# Design review: a minibinder against endoribonuclease YbeY

The starting design is an 81-residue minibinder that rests its strands against endoribonuclease YbeY from the Terrabacteria group. All structures and binding outcomes here are computed, with none measured.

Target sequence: MKQMENSFVEINRKFLNIIKPQIIKNCAMASLDIGSKSKCKETISISVITKSKMVELNKQFLQENHPTDVLAFPYSENWFFGRPVKNTKRDGEQKNHLGDIFLCFPIVEEQSKTLNTGLNLEINIMVAHGTLHLLGYDHETSDDQKEMIEKTVEIIKHLKLDHIKAKLSLEKRNE

Starting design: MDIDFDDEDLIFFIRIYKKNESGLGVEIVEVKREDVKSAEELEELAYKILREKGGKAASVYKRPEDSEEPDSLLSELLGPQ

This is the structural model for those sequences.
């Protein structure tokens, strides 16, 4: 059975010898499968960018003069904890798109060292985090935060990564 | 921007990034091949759409029609602050 491609990954040339696109694609697909409460057929775009590009985005959209680790731009449809809210898709322009994620590699690399998660685990956590945000998860209440952490840990476990370390780190970050 | 506008298999997309009351968002507009004949026309169209959609930034992409690859970034535009 031919596997449908739901994720499109673009990695800045500076990082191609460090990050394989398939790692990010696998995480995004697992996040869509585990985070969605109804079969998610939407595509997702993930761009791994430089610090300077993220500073540009933060300045333009958040009026901040520093980079952040991840920034997510939902497509036209709102989601609520893994379920789409009333469809408002734009006719004929882009079908079944969840949104775009920008991942700032230098910041994620710094975080992996500071948080002692290691680069591979930290990248997967960030991709899962961004994807869950596009699926309408948030952390406005402690219950919402707990649900988002549990979903992230479930994704990490599915990918056969160190989910115990991930859980401990996520609970400590106080997002 | 080095684009082969004679390649009929290429598809051009404009991704419009915006912020509104509900937060950040992206819209994606596919460009009809008959509407652009040059890189300059494509960029002018992208800027026009960026303004019409009220976006703060846009990225212009290409990909082969039956793409299994990521879209290739062609250019980036900024809207008014």

On binder strand 1, Arg15 and Tyr17 meet target Asp100, while Tyr17 and Lys19 lie against target Phe61. Strand 2 lays Leu24, Val26 and Ile28 along a surface that includes target Phe73, Tyr75 and His97. Strand 3 covers target Gln60 and Phe61, and strand 4 reaches target Lys53. Each variant is compared with the baseline, the best design so far.

## Strand 2 and the surrounding rim

The first variant combines V26E, E30Q and E69Q. Binder Val26 contacts target Phe73, Tyr75 and Asp100 and shares a backbone hydrogen bond with Pro74; neither original glutamate has a steady partner. The variant is predicted to bind far worse, with no reliable pose. Burying a charge at position 26 is a plausible cause, though not an isolated one.

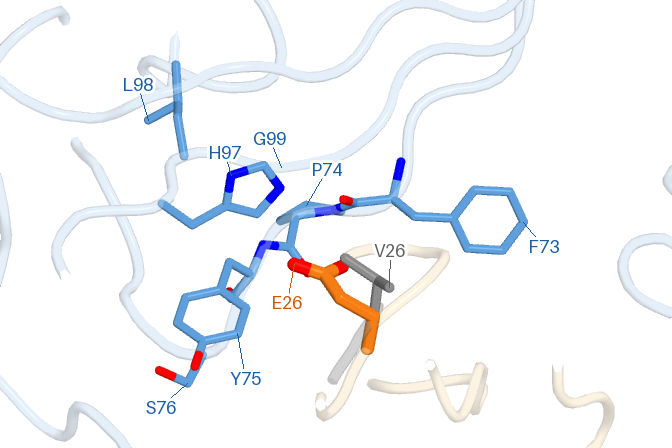
V26E overlaid on the baseline pose near target Phe73 and Tyr75, with the old side chain gray, the new one orange and target residues blue. Throughout, dashed lines are the polar contacts of just the one model drawn; a bond that most other predictions lack is treated as absent in the text.

I28K, K56Y and E76W replace binder residues that touch, respectively, target Tyr75 and His97, Gln60 and Phe61, and Lys53. The set is predicted to be strongly deleterious. No dependable complex emerges, and the three effects cannot be separated.

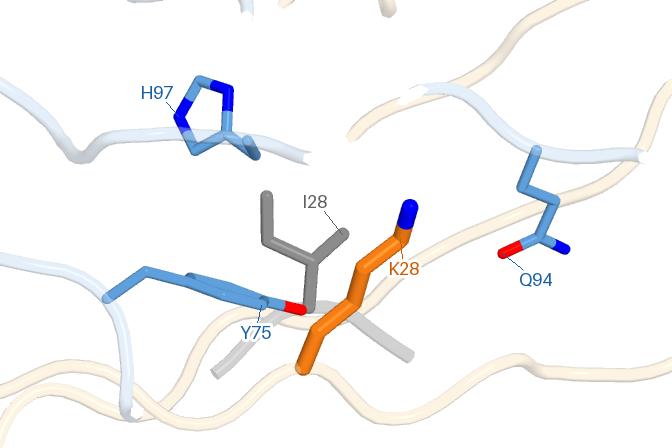
I28K beside target Tyr75, Gln94 and His97.

V26K revisits the valine beside target Phe73, while P70L replaces a proline resting on target Val9. Predicted binding is far worse, and the pose is uncertain. The aromatic surface around position 26 may disfavor either charge.

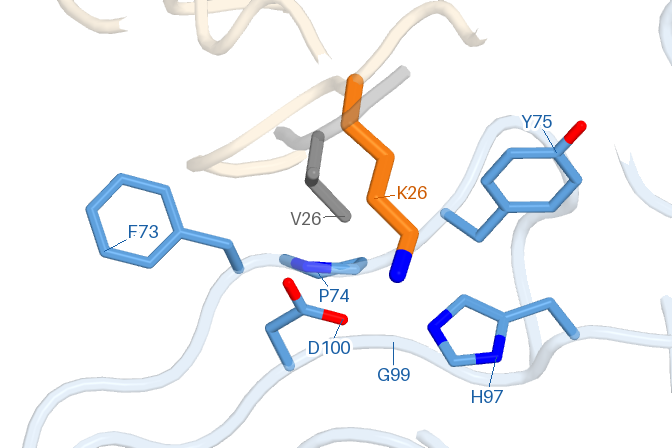
V26K overlaid on the baseline pose near target Phe73, Tyr75 and Asp100.

E30M, E69P and L73V alter peripheral binder residues, of which only Leu73 grazes the target, at Glu10. This variant is predicted to bind far worse and cannot be placed reliably. The original contacts do not explain why.

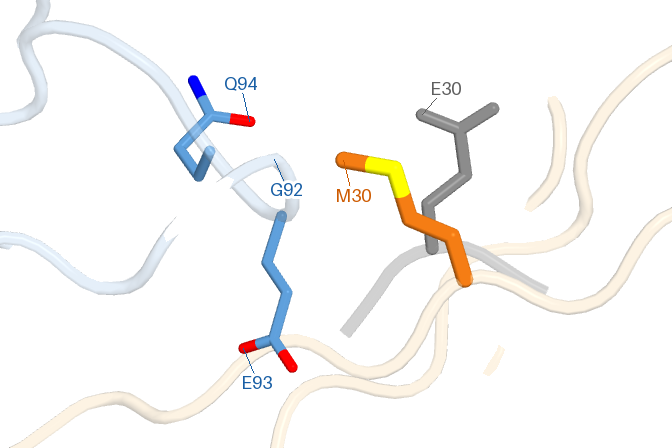
E30M overlaid on the baseline pose near target Gly92, Glu93 and Gln94.

## Strand 1 at target Asp100

R15M replaces the binder arginine that forms a salt bridge with target Asp100. It is predicted to be deleterious. Methionine only brushes target His97 and Asp100, suggesting that a long side chain needs the positive charge to be useful here.

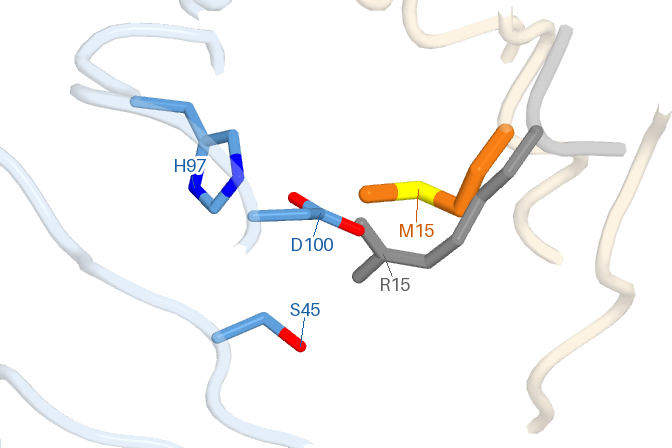
R15M beside target Ser45, His97 and Asp100.

R15Q changes the same arginine, and K19G removes a lysine that lies on target Phe61 and hydrogen-bonds to its backbone. The pair is predicted to bind far worse, without a trustworthy pose. Two attachments are probably lost, and glycine may also loosen the strand.

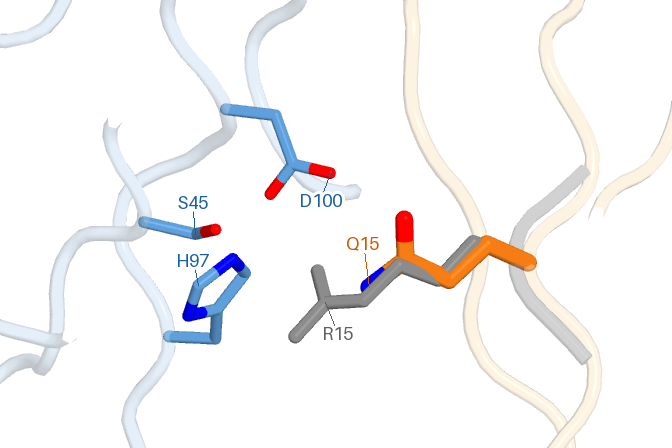
R15Q overlaid on the baseline pose near target Ser45, His97 and Asp100.

## Loops and edges of the interface

P70V and E76S alter the binder's contact with target Val9 and its salt bridge to target Lys53. Together they are predicted to be neutral and are not kept. Binder Val70 meets target Phe8, Ser76 scarcely reaches target Lys53, and binder Lys56 gains a hydrogen bond to the backbone of target Gln60. The salt bridge may be dispensable, or the gains may offset its loss.

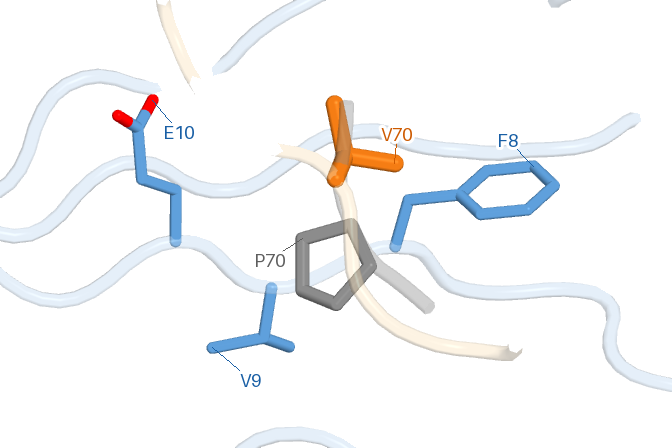
P70V beside target Phe8, Val9 and Glu10.

E27D and E30D shorten two binder acids: Glu27 grazes target Tyr75, and Glu30 has no steady partner. The variant is predicted to bind better and becomes the baseline. Asp30 forms a salt bridge with target Lys95, which binder Ile28 now also contacts, and Asp27 lightly touches target Tyr75 and Arg90. The shorter acids may be better placed for these basic residues.

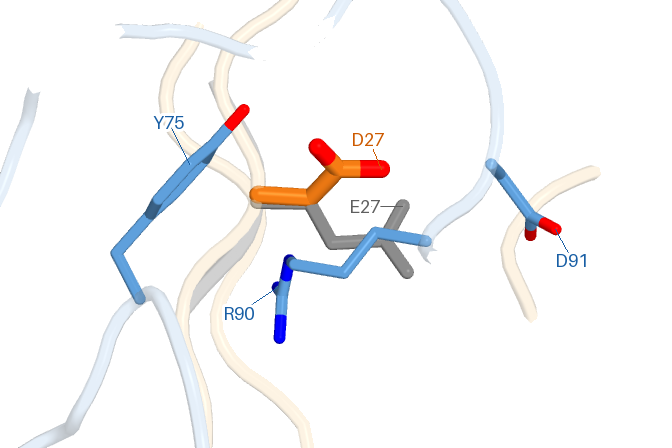
E27D beside target Tyr75, Arg90 and Asp91.

Next come S22K, A57L and D71P. Binder Ser22 hydrogen-bonds to target Glu77, Ala57 sits on target Phe61, and Asp71 skims target Phe8. The combination is predicted to be beneficial and is carried forward. Leu57 stays on Phe61, Pro71 settles against Phe8, and Lys22 grazes target Asn78. Binder Arg15 adds contacts with target Phe8 and Ser45, while Ile28 loses target Lys95. Better nonpolar cover of the two rings could explain the gain, though no single substitution can be credited.

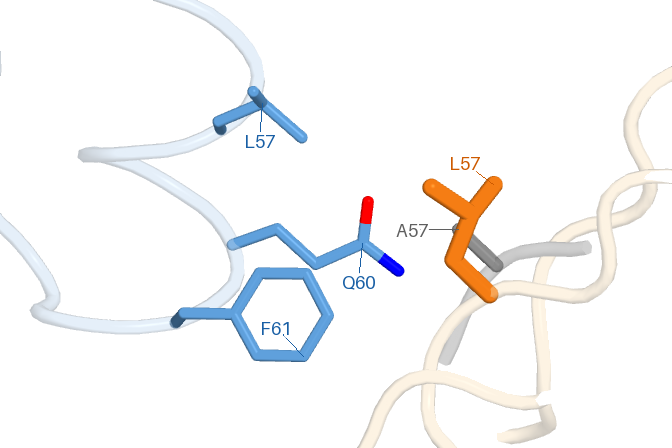
A57L beside target Leu57, Gln60 and Phe61.

I28L changes a residue now lying against target Gln94 and His97, and L73F one just reaching target Glu10. The predicted effect is neutral, so the baseline stands. Binder Leu28 contacts target Tyr75, Lys95 and His97, while binder Phe73 remains marginal. Binder Arg15 loses its added contacts and like charges approach elsewhere, so gains and losses may cancel.

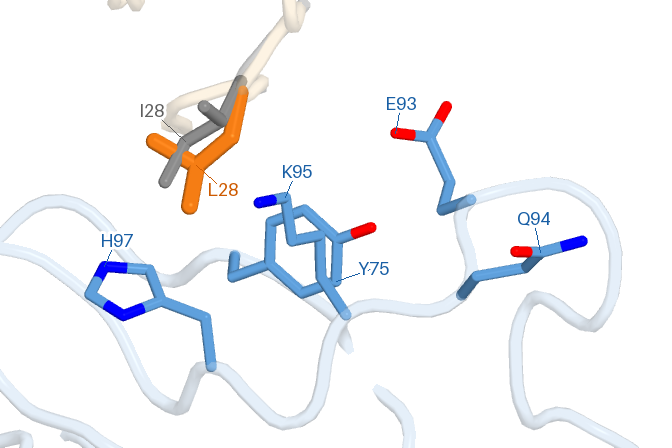
I28L beside target Tyr75, Lys95 and His97.

## The strands facing target Phe61, Phe73 and Asp100

R15F, K18Y and K56H are tried together. Binder Arg15 engages target Phe8, Ser45 and Asp100; Lys18 skims target Phe61 and Phe73; and Lys56 contacts target Gln60 and Phe61. The variant is predicted to bind worse. Phe15 lies against Asp100 without a salt bridge, Tyr18 stays marginal, and His56 keeps only Phe61. As with R15M, the missing charge pair is a likely contributor.

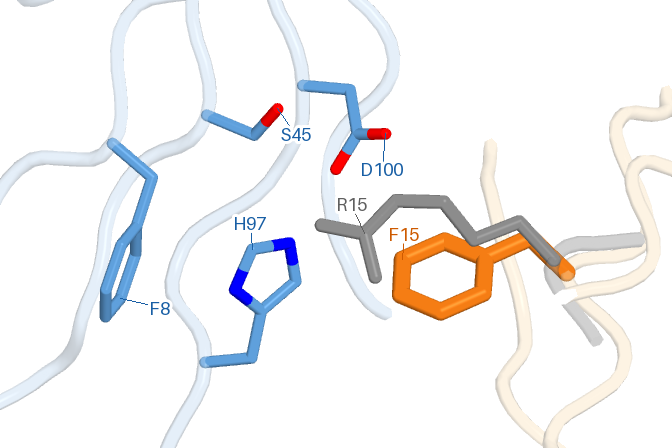
R15F beside target Phe8, Ser45 and Asp100.

K18S alone shortens the binder lysine that skims target Phe61 and Phe73. It is predicted to bind better and joins the baseline. Serine touches those rings just as lightly, and binder Ile28 regains target Lys95. The local contacts offer no clear explanation, so the benefit may be indirect.

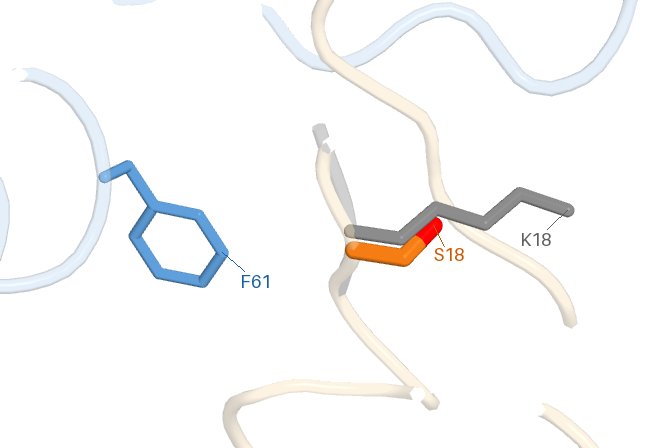
K18S beside target Phe61.

G25A adds a methyl group where the binder lightly meets target Phe73 and Pro74. It is predicted to be neutral and is not adopted. Contacts are unchanged, suggesting room for alanine but little to gain.

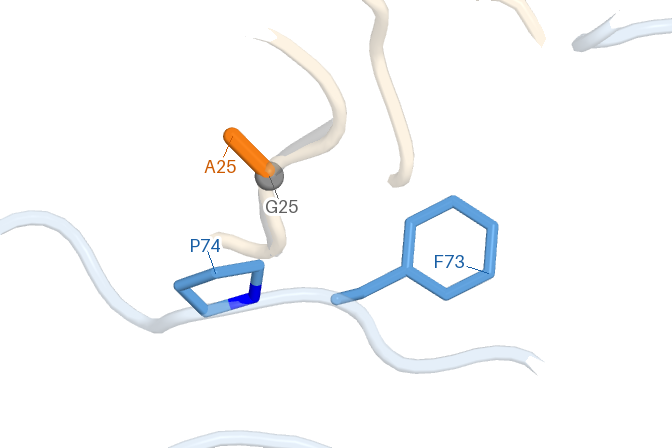
G25A beside target Phe73 and Pro74.

V26E returns alongside K56E and Y61W. Binder Val26 now also touches target Gly99, Lys56 holds target Gln60 and Phe61, and Tyr61 rests on target Phe8 and hydrogen-bonds to target Glu10. The set is predicted to be strongly deleterious, leaving no reliable pose. This fits an intolerance of charge at position 26, although the other substitutions may contribute.

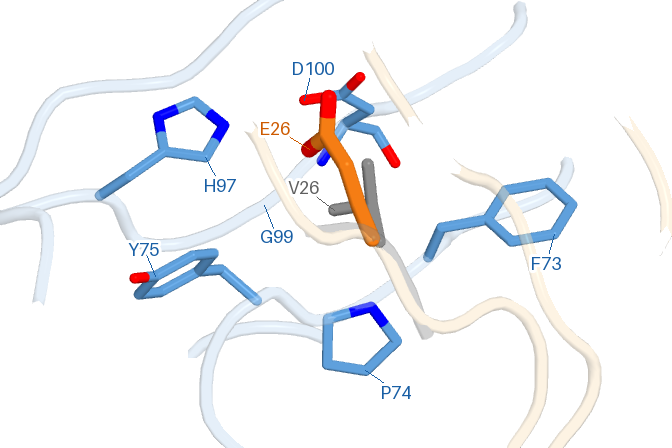
V26E overlaid on the baseline pose near target Phe73, Gly99 and Asp100.

V26L enlarges that valine, which nestles among target Phe73, Tyr75, Gly99 and Asp100. It is predicted to bind worse. Leucine keeps these contacts and the backbone hydrogen bond, but binder Ile28 shifts to target Tyr75 and Gln94, and both it and Asp30 lose target Lys95. The extra bulk may displace the rest of the strand.

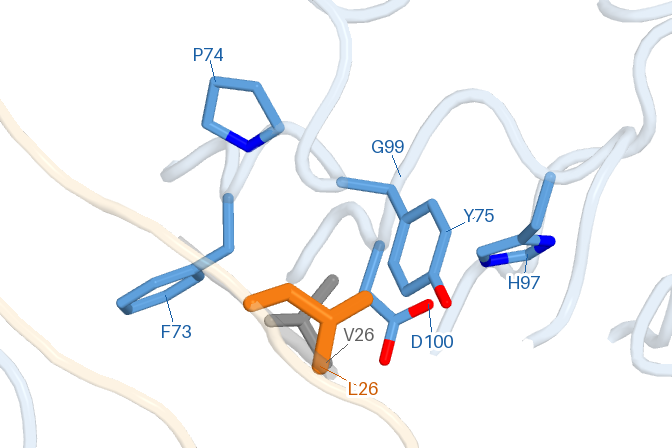
V26L beside target Phe73, Tyr75, Gly99 and Asp100.

Y17L, G25S and P71D span three sites. Binder Tyr17 sits among target Phe61, Phe73 and Phe102 and hydrogen-bonds to target Asp100; Gly25 grazes target Phe73 and Pro74; and Pro71 covers target Phe8. Predicted binding is far worse. Leu17 keeps the rings but loses Asp100, Ser25 stays marginal, and Asp71 has no steady partner. Binder Arg15 and Leu24 also shed contacts. Losing the tyrosine hydroxyl and uncovering Phe8 may both matter.

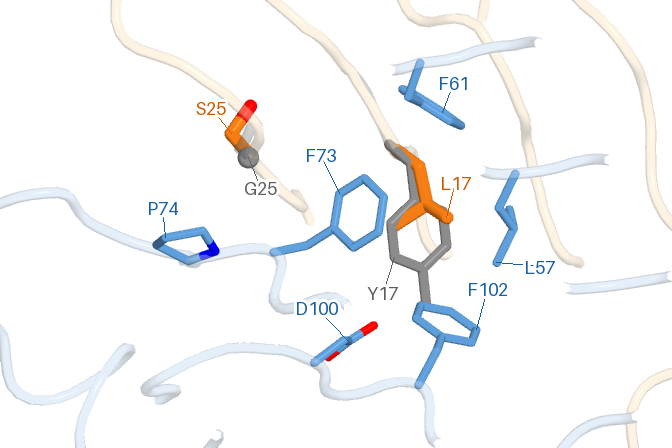
Y17L and G25S near target Phe61, Phe73, Asp100 and Phe102.

R15E reverses the binder charge paired with target Asp100, and E76D shortens the acid paired with target Lys53. The variant is predicted to bind far worse. Asp76 retains its salt bridge, whereas Glu15 puts negative charge beside Asp100, and binder Val26 loses target Gly99 and Asp100. Repulsion at position 15 is the likelier cause.

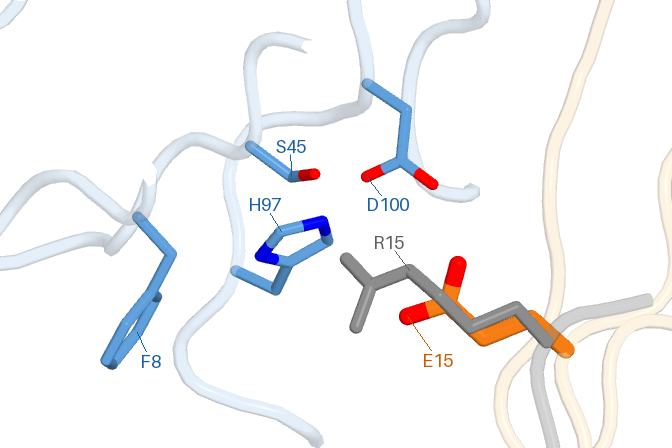
R15E beside target Ser45, His97 and Asp100.

## The whole interface

The best design carries K18S, S22K, E27D, E30D, A57L and D71P. It is predicted to bind far better than the start, with a confidently modelled interface.

Final design: MDIDFDDEDLIFFIRIYSKNEKGLGVDIVDVKREDVKSAEELEELAYKILREKGGKLASVYKRPEDSEEPPSLLSELLGPQ

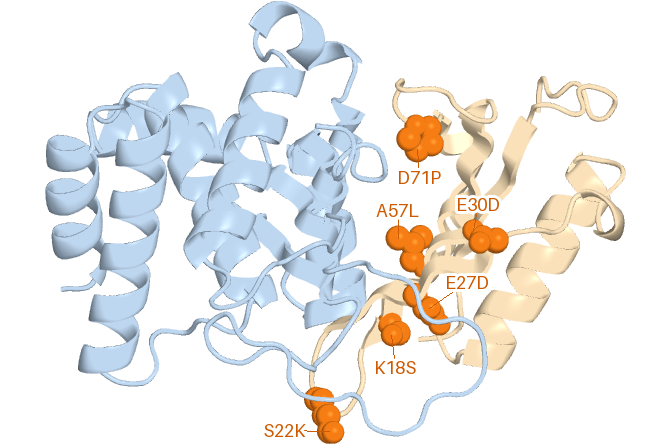
The final complex, with the target pale blue, the binder pale orange and side chains that differ from the start as orange spheres.

The predictions favor a binder that meets target Asp100 with both Arg15 and the hydroxyl of Tyr17, and covers the neighboring aromatic surface with Tyr17, Leu24 and a compact, nonpolar Val26. Binder Lys19, Lys56 and Leu57 surround target Phe61, while binder Tyr61 and Pro71 cover target Phe8, although these positions are tested only in combinations. At the edge, the favored design has a small serine at 18 and short acids at 27 and 30, which in the final model pair with target Arg90 and Lys95.

The predictions argue against replacing Arg15 with a neutral or acidic residue and against enlarging Val26. With less certainty about individual causes, they also disfavor a charge at 26, glycine at 19 and loss of the hydroxyl at 17.